# Designing a minibinder against an ASCH domain-containing protein

The target is an ASCH domain-containing protein from Fibrobacteraceae.

Target sequence: MKTLTLSLKKQWFDKIKSGEKKEEYRENSEYWQRRLYRSMDANDAEFKNFDRLVFTLGYPNAGDKERRLVFKNPRIRIGTGRPEWGAEPGKQYFVITWED

Starting binder sequence: QTFEEFIKLLEKGAVTPDMAESVLQNPEYRKKMLEYIKEYKKSGKKPPAPVKGFFDMFIEAVEDLQ

Modelled complex:
Amino acid sequence: MKTLTLSLKKQWFDKIKSGEKKEEYRENSEYWQRRLYRSMDANDAEFKNFDRLVFTLGYPNAGDKERRLVFKNPRIRIGTGRPEWGAEPGKQYFVITWED
Amino acid sequence: QTFEEFIKLLEKGAVTPDMAESVLQNPEYRKKMLEYIKEYKKSGKKPPAPVKGFFDMFIEAVEDLQ
């Protein structure tokens, strides 16, 4: 089991919890490249396969289910995001989606 | 923000995602944080809930960098 755990500001945590916000964004930085890619070879670029995606509000203990949202089978792509969900228009992000 | 200021906020449970990401993206601060966690574990003290939660997520993030 490989889990990707991401901490969120309250406004985005709440929108994901309600089902309104359907994707999450991360800057295409060296740090996120290292966290998300299995390989960055130009001929074989490949994201890691995570089995589970967890969003947290702050840094709760493992048993605090009220501050966690758990999803299966996250997927990662490069793309633009939705401004109403915090993306700058036209900016490229790691776009993270999940199964409900 | 200095590493020492970050630790004070962590102990108060006041760390935000932006603050944590700044620490995670700074290689020097990542190293200091790993040392802090190691010394905390050696002390035998039980971290309060927000500190324990941050340690777990920080360790996951660093393992993903491997």

Every structure here is computed and every binding outcome is predicted from a modelled interface, not measured.

## Arg30 to Lys

Swapping Arg30 to Lys in helix 3 of the starting binder gives a design predicted to bind far worse. Both side chains put a positive charge near target Arg34, and binder Glu21 gains a contact with target Tyr31. These contacts do not explain so large a drop, and the starting design remains the running best.

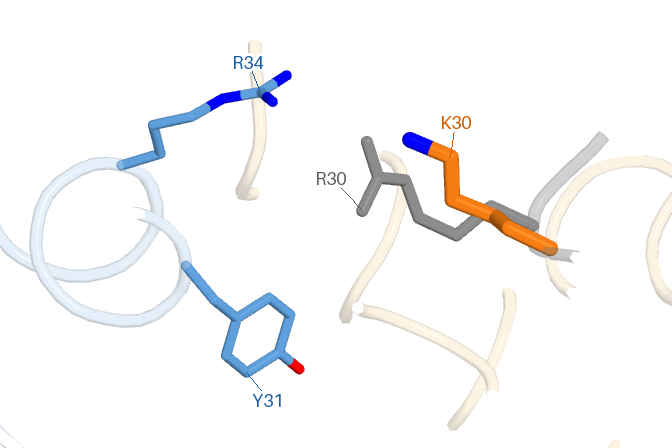
Arg30 to Lys beside target Tyr31 and Arg34, with the old side chain gray, the new one orange and target residues blue. Only one of the repeated predictions is pictured each time, with dashes for its possible hydrogen bonds; the text counts only contacts that most of the models share.

## Asp64 to Ile

With Asp64 to Ile in binder helix 4, predicted affinity decreases sharply. The aspartate forms salt bridges with target Lys2 and Arg35 and a backbone hydrogen bond to target Lys48. Isoleucine cannot pair with those charges, a likely cause of the loss, although the design's placement on the target is too uncertain to show new contacts.

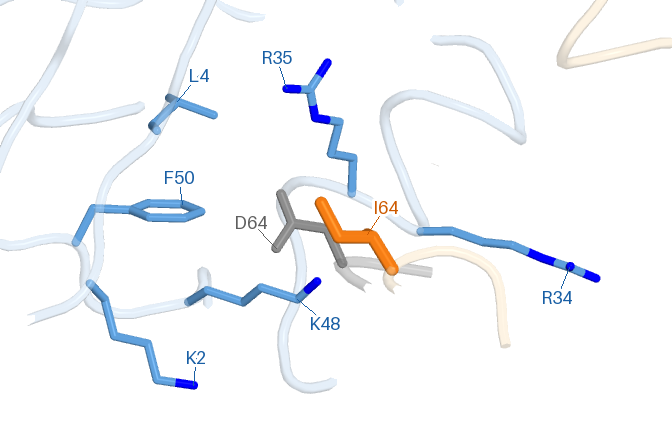
Asp64 to Ile, with target Lys2, Arg34, Arg35 and Lys48.

## Arg30 to Thr

The predicted effect of Arg30 to Thr is negative. Threonine removes the like-charge pairing with target Arg34 and makes no lasting target contact, while binder Glu21 picks up target Tyr31. Relieving repulsion would ordinarily help, so the arginine may contribute something the contacts do not show.

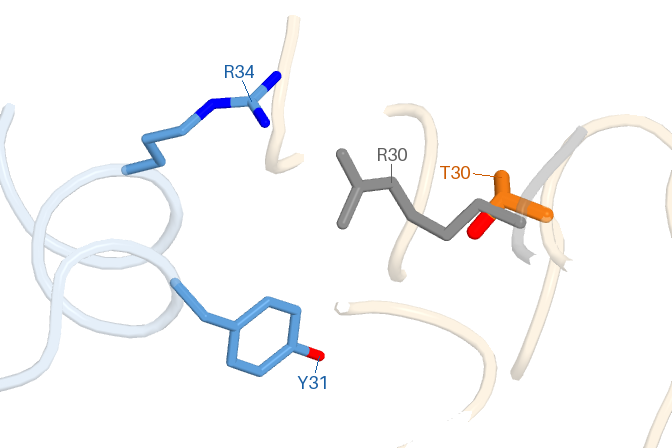
Arg30 to Thr, with target Tyr31 and Arg34.

## Thr16 to Met, Gln25 to Trp and Lys52 to His

Together, Thr16 to Met, Gln25 to Trp and Lys52 to His are predicted to destabilize the complex greatly. In a binder loop, Met16 rests on target Lys9, whereas threonine only grazes target Tyr59. In helix 2, Trp25 extends glutamine's contact with target Tyr31 to target Glu30 and Arg34. Binder position 52 hardly reaches target Asn61 either way.

Elsewhere, binder Asp18 loses its salt bridge to target Lys9, and binder Arg30 and Leu65 lose, respectively, their proximity to and packing against target Arg34. The added bulk may displace useful contacts, but no single swap can be blamed.

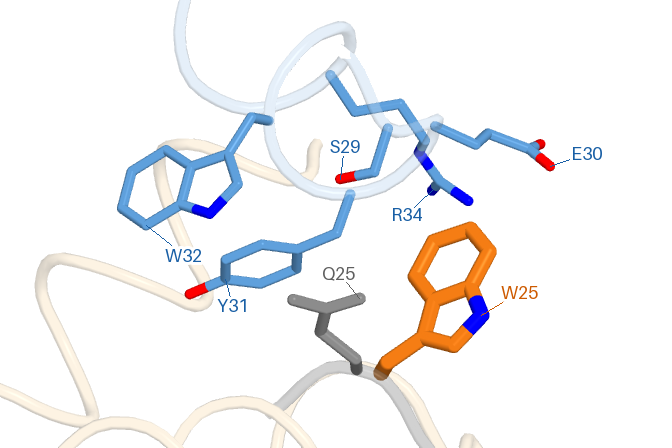
Gln25 to Trp, with target Glu30, Tyr31, Trp32 and Arg34.

## Glu21 to Ile, Leu24 to Ile, Pro50 to Phe and Met57 to Tyr

The design combining Glu21 to Ile, Leu24 to Ile, Pro50 to Phe and Met57 to Tyr is predicted to bind much worse. Binder Ile21 gives up glutamate's hydrogen bond and most of its packing with target Trp32. Binder Tyr57 keeps methionine's contacts with target Thr5, Ser7 and Tyr59 but trades Thr56 for Leu6. Binder positions 24 and 50 keep their partners, while Pro17 slips off target Leu8. A poorer fit at Trp32 or along the target's strands could be responsible.

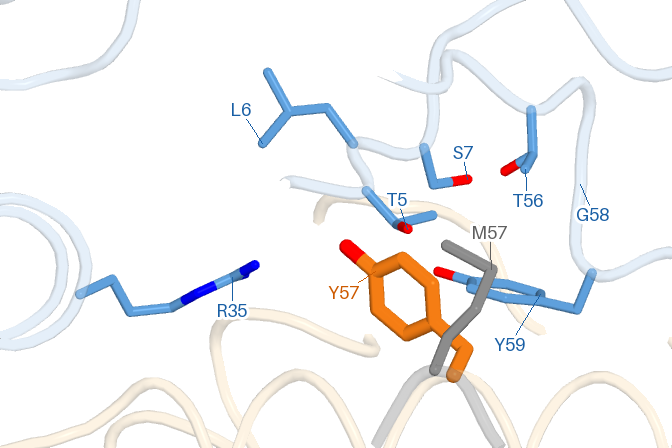
Met57 to Tyr, with target Thr5, Leu6, Ser7, Thr56 and Tyr59.

## Leu24 to Phe, Arg30 to Glu, Ala49 to Met and Met57 to Ala

Predicted affinity decreases with Leu24 to Phe, Arg30 to Glu, Ala49 to Met and Met57 to Ala. Binder Glu30 turns the repulsion with target Arg34 into a salt bridge, Met49 settles against target Asn61, and Phe24 stays on target Tyr31.

However, the small Ala57 keeps only target Tyr59. Binder Glu60 also loses its hydrogen bond to the backbone of target Thr5, and binder Asp64 its salt bridge to target Lys2. These losses along the strands plausibly outweigh the gains.

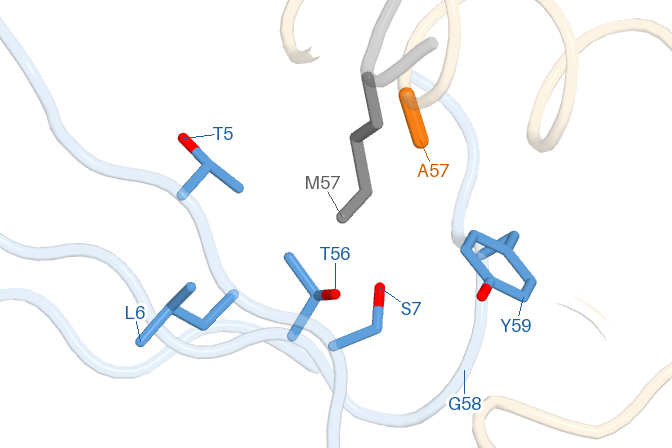
Met57 to Ala, with target Thr5, Ser7, Thr56 and Tyr59.

## Arg30 to Leu

Arg30 to Leu is predicted to destabilize the complex. Leucine takes away the positive charge near target Arg34 and, like threonine, finds no consistent partner on the target. Simply removing that charge appears not to help, for reasons the contacts leave open.

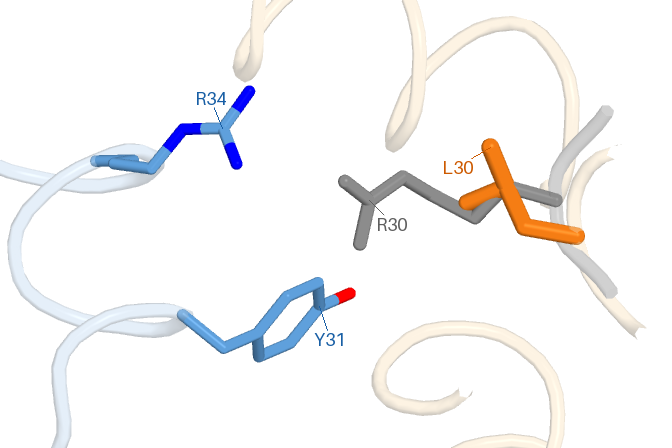
Arg30 to Leu, with target Tyr31 and Arg34.

## Glu21 to Phe

Changing Glu21 to Phe in binder helix 2 has a strongly negative predicted effect. Glutamate lies against target Trp32 and hydrogen bonds to it, whereas phenylalanine touches target Tyr31 and Trp32 without that bond. Aromatic rings often pack well together, but a large, rigid one may fit poorly here.

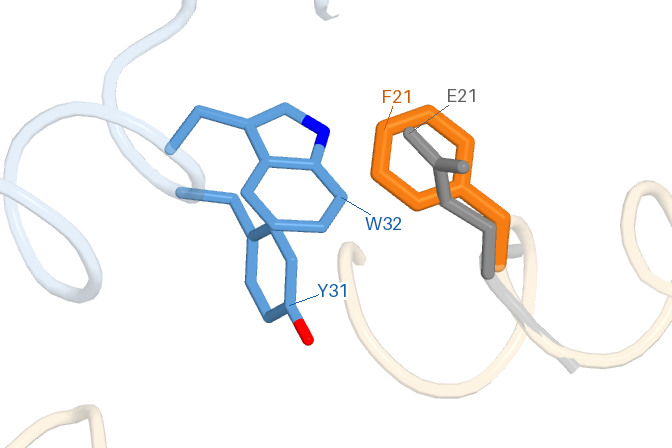
Glu21 to Phe, with target Tyr31 and Trp32.

## Arg30 to Tyr, Phe54 to Ile and Met57 to Phe

With Arg30 to Tyr, Phe54 to Ile and Met57 to Phe, the binder is predicted to bind far worse. In the running best, still the starting design, binder Phe54 and Met57 both lean on target Tyr59, and Met57 also covers target Thr5, Ser7 and Thr56. Reshaping both may disrupt this patch, but no reliable bound arrangement emerges to confirm it.

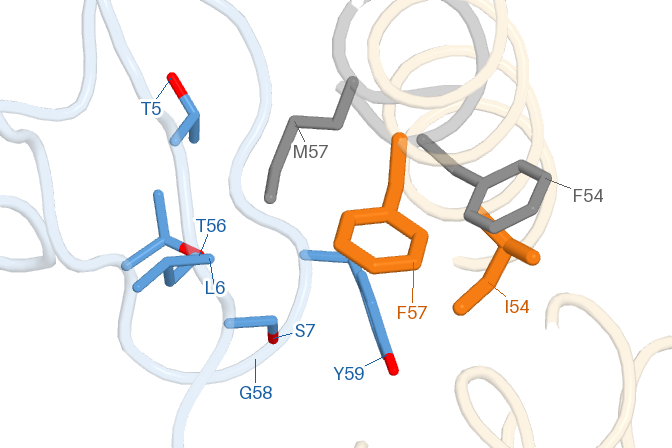
Met57 to Phe and Phe54 to Ile, with target Thr5, Ser7, Thr56 and Tyr59.

## Met57 to Gln

Predicted affinity increases with Met57 to Gln in binder helix 4. Glutamine retains the packing against target Thr5 and Tyr59, drops target Ser7, and hydrogen bonds to target Thr56, which methionine only packs against. An amide of similar reach probably suits this hydroxyl-rich surface better than a nonpolar side chain. This design becomes the running best.

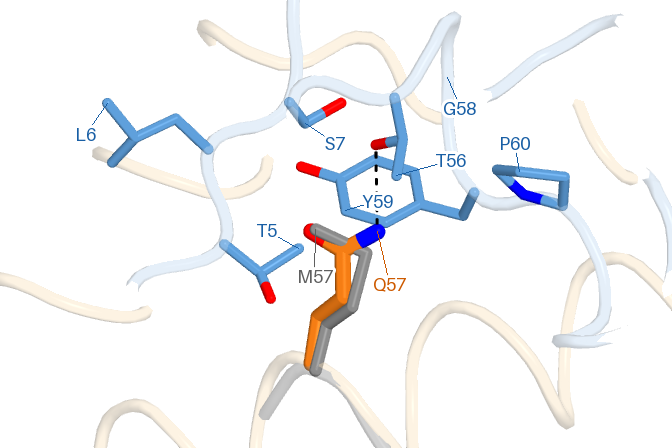
Met57 to Gln, with target Thr5, Ser7, Thr56 and Tyr59.

## Glu60 to Ser

Made on the Gln57 design, Glu60 to Ser is predicted to destabilize the complex severely. In the running best, this helix 4 glutamate hydrogen bonds to the backbone and side chain of target Thr5 and forms a salt bridge with target Arg35. Serine keeps none of this, presumably because it is short and uncharged. Neighbors shift too: binder Gln57 packs against target Thr56 instead of Thr5, binder Ala61 leaves target Arg35, and binder Asp64 loses target Lys2.

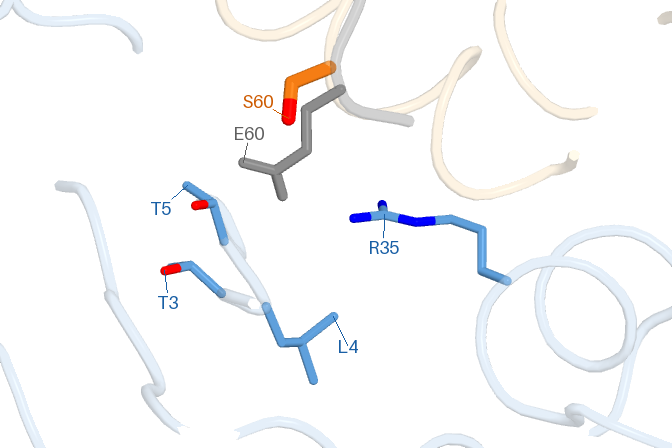
Glu60 to Ser, with target Thr3, Leu4, Thr5 and Arg35.

## Glu21 to Leu, Ala61 to Gln and Asp64 to Gly

The predicted effect of Glu21 to Leu, Ala61 to Gln and Asp64 to Gly is strongly negative. Binder Leu21 contacts target Tyr31 and Trp32 without glutamate's hydrogen bond. Gln61 only brushes target Arg35, against which alanine packs. Gly64 keeps the backbone bond to target Lys48 but forfeits the salt bridges to target Lys2 and Arg35.

Binder Pro17 also loses target Leu8 and Lys9, and binder Glu60 its bond to the backbone of target Thr5. The missing acid at 64 is a likely contributor, given the isoleucine result there.

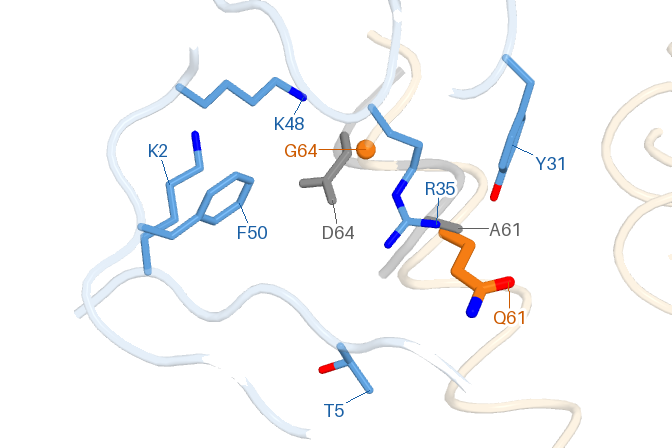
Asp64 to Gly and Ala61 to Gln, with target Lys2, Thr5, Tyr31, Arg35 and Lys48.

## Asp18 to Glu, Lys52 to Asn, Gly53 to Tyr and Leu65 to Asp

Predicted affinity decreases steeply with Asp18 to Glu, Lys52 to Asn, Gly53 to Tyr and Leu65 to Asp. The design cannot be placed dependably on the target, so only the old contacts offer clues. Binder Asp18 pairs with target Lys9, and Gly53 skims target Tyr59, Pro60 and Asn61, where a tyrosine might not fit. Binder Leu65 lies against target Tyr31, Arg34 and Arg35, packing that aspartate would probably replace poorly.

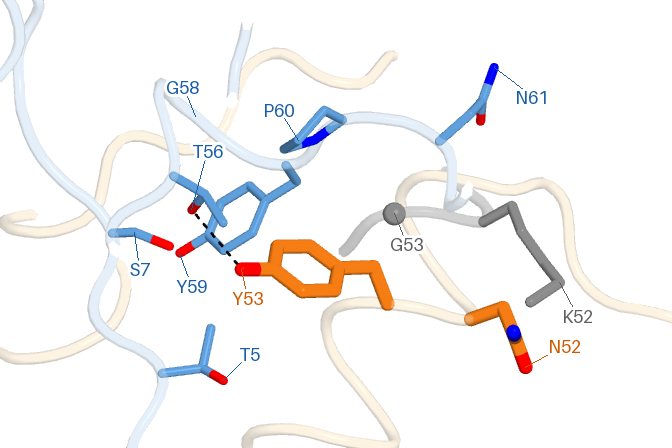
Gly53 to Tyr and Lys52 to Asn, with target Gly58, Tyr59, Pro60 and Asn61.

## Gln25 to Ala, Ile59 to Ala and Leu65 to Met

A design with Gln25 to Ala, Ile59 to Ala and Leu65 to Met is predicted to bind better. Binder Ala25 still meets target Tyr31, now joined by binder Glu21, and binder position 59 has no regular target contact in either form. Met65 keeps leucine's packing with target Tyr31 and Arg34 and its backbone bond to Arg34, but loses target Arg35.

Smaller or more flexible side chains may settle more easily around Tyr31, though no swap is isolated. All three join Gln57 in the new running best.

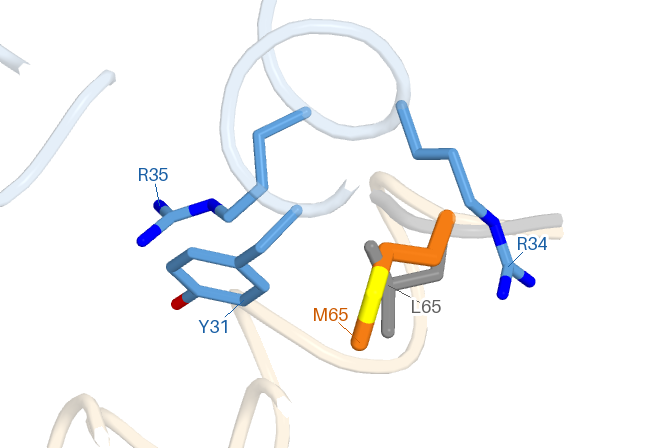
Leu65 to Met, with target Tyr31, Arg34 and Arg35.

## Glu21 to Leu

On its own, Glu21 to Leu leaves predicted affinity about the same. Leucine preserves the packing with target Tyr31 and Trp32 and loses the hydrogen bond to Trp32. That bond therefore seems dispensable in this background, suggesting that phenylalanine's earlier penalty reflects size or shape. The running best keeps Glu21.

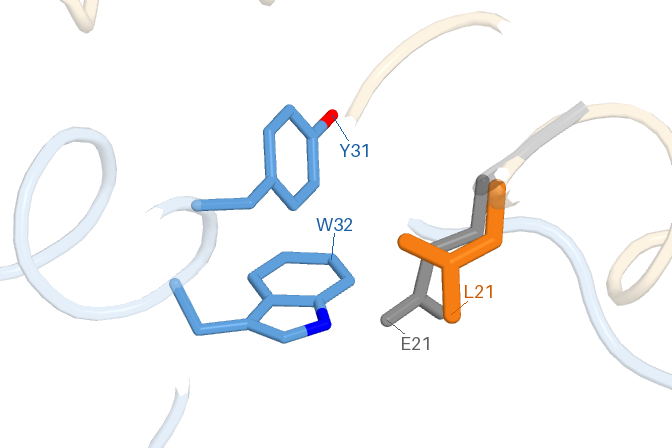
Glu21 to Leu, with target Tyr31 and Trp32.

## Phe54 to Ile, Glu60 to His, Asp64 to Met and Met65 to Tyr

Combining Phe54 to Ile, Glu60 to His, Asp64 to Met and Met65 to Tyr is predicted to destabilize the complex greatly. These helix 4 swaps remove the acids that engage target Lys2, Thr5 and Arg35, and alter the side chains resting on target Tyr59, Tyr31 and Arg34. The new complex is too uncertain to interpret, but the outcome agrees with the earlier single swaps at binder positions 60 and 64.

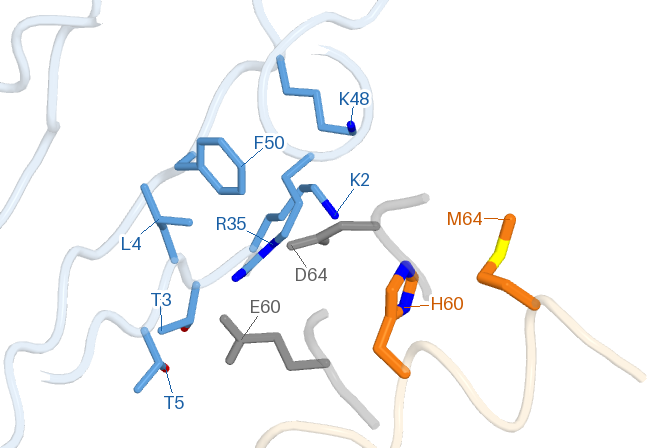
Asp64 to Met and Glu60 to His, overlaid on the earlier design's pose, with target Lys2, Thr5, Arg35 and Lys48.

## Ile37 to Arg

The predicted effect of Ile37 to Arg is roughly neutral. Neither side chain at this helix 3 position engages the target consistently, which may be why the new charge is tolerated. Binder Val15 loses its contact with target Tyr59 at no evident cost. The swap is not carried forward.

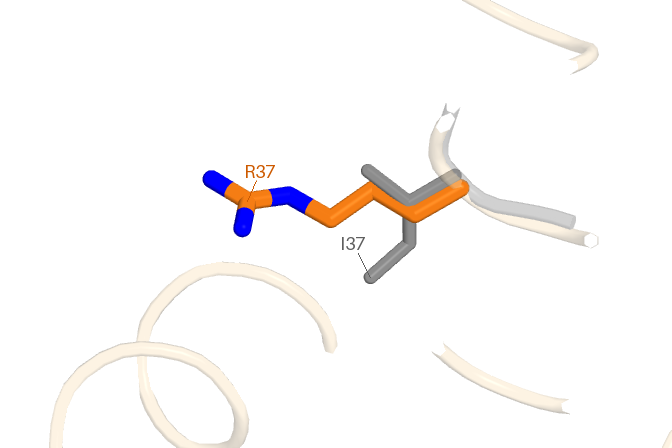
Ile37 to Arg, with no target residue near enough to draw.

## Ala20 to Gly, Ala49 to Pro, Pro50 to Ala and Asp56 to Ala

Ala20 to Gly, Ala49 to Pro, Pro50 to Ala and Asp56 to Ala are together predicted to stabilize the complex. Binder Pro49 sits against target Asn61, which alanine only grazes. Gly20 gives up most of alanine's contact with target Tyr59, while binder Pro17 gains a backbone hydrogen bond to that tyrosine. Binder position 50 still just brushes it, position 56 still has no settled target partner, and Glu21 leaves target Tyr31.

The swaps may jointly improve the fit around the target's Tyr59 to Asn61 loop, though their shares cannot be separated. All four are kept.

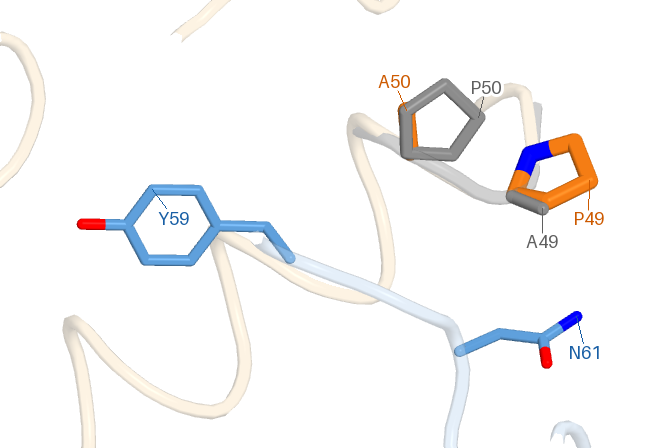
Ala49 to Pro and Pro50 to Ala, with target Tyr59 and Asn61.

## The resulting design

The best design overall carries Ala20 to Gly, Gln25 to Ala, Ala49 to Pro, Pro50 to Ala, Asp56 to Ala, Met57 to Gln, Ile59 to Ala and Leu65 to Met. It is predicted to bind far better than the start, and its interface is modelled with confidence.

Final binder sequence: QTFEEFIKLLEKGAVTPDMGESVLANPEYRKKMLEYIKEYKKSGKKPPPAVKGFFAQFAEAVEDMQ

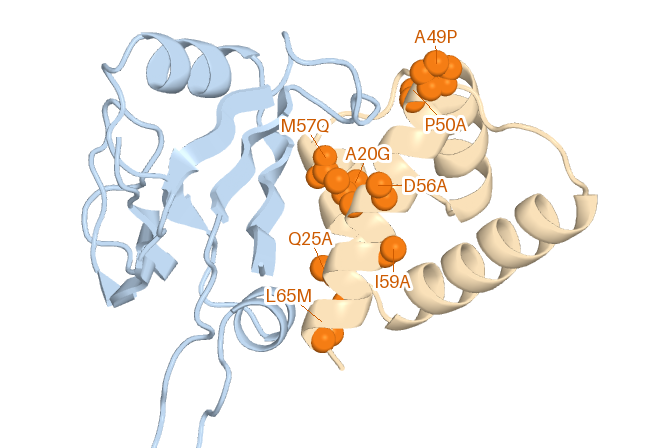
The whole final complex, with the target pale blue, the binder pale orange and side chains that differ from the start as orange spheres.

## What this target wants from a binder

The predictions favor an acidic face on binder helix 4, with Glu60 engaging target Thr5 and Arg35, and Asp64 bridging target Lys2 and Arg35. At binder position 57 they favor a polar side chain that reaches target Thr56, and glutamine there is the only gain traced to one swap.

Around this polar center, the favored designs pack against the target's aromatic residues. Binder Val15 and Phe54 meet target Tyr59, while binder Leu24, Ala25, Ala61 and Met65 give target Tyr31 small to medium nonpolar partners. Binder position 21 can take glutamate or leucine against target Trp32. Binder Pro17 and Asp18 engage target Lys9, and Pro49 meets target Asn61, though none is tested alone.

The predictions argue against removing either helix 4 acid, placing phenylalanine at binder position 21, or replacing binder Arg30 merely because it sits near another arginine. New aromatics at binder positions 25, 53 and 57 also look unfavorable, although that evidence comes only from combined swaps.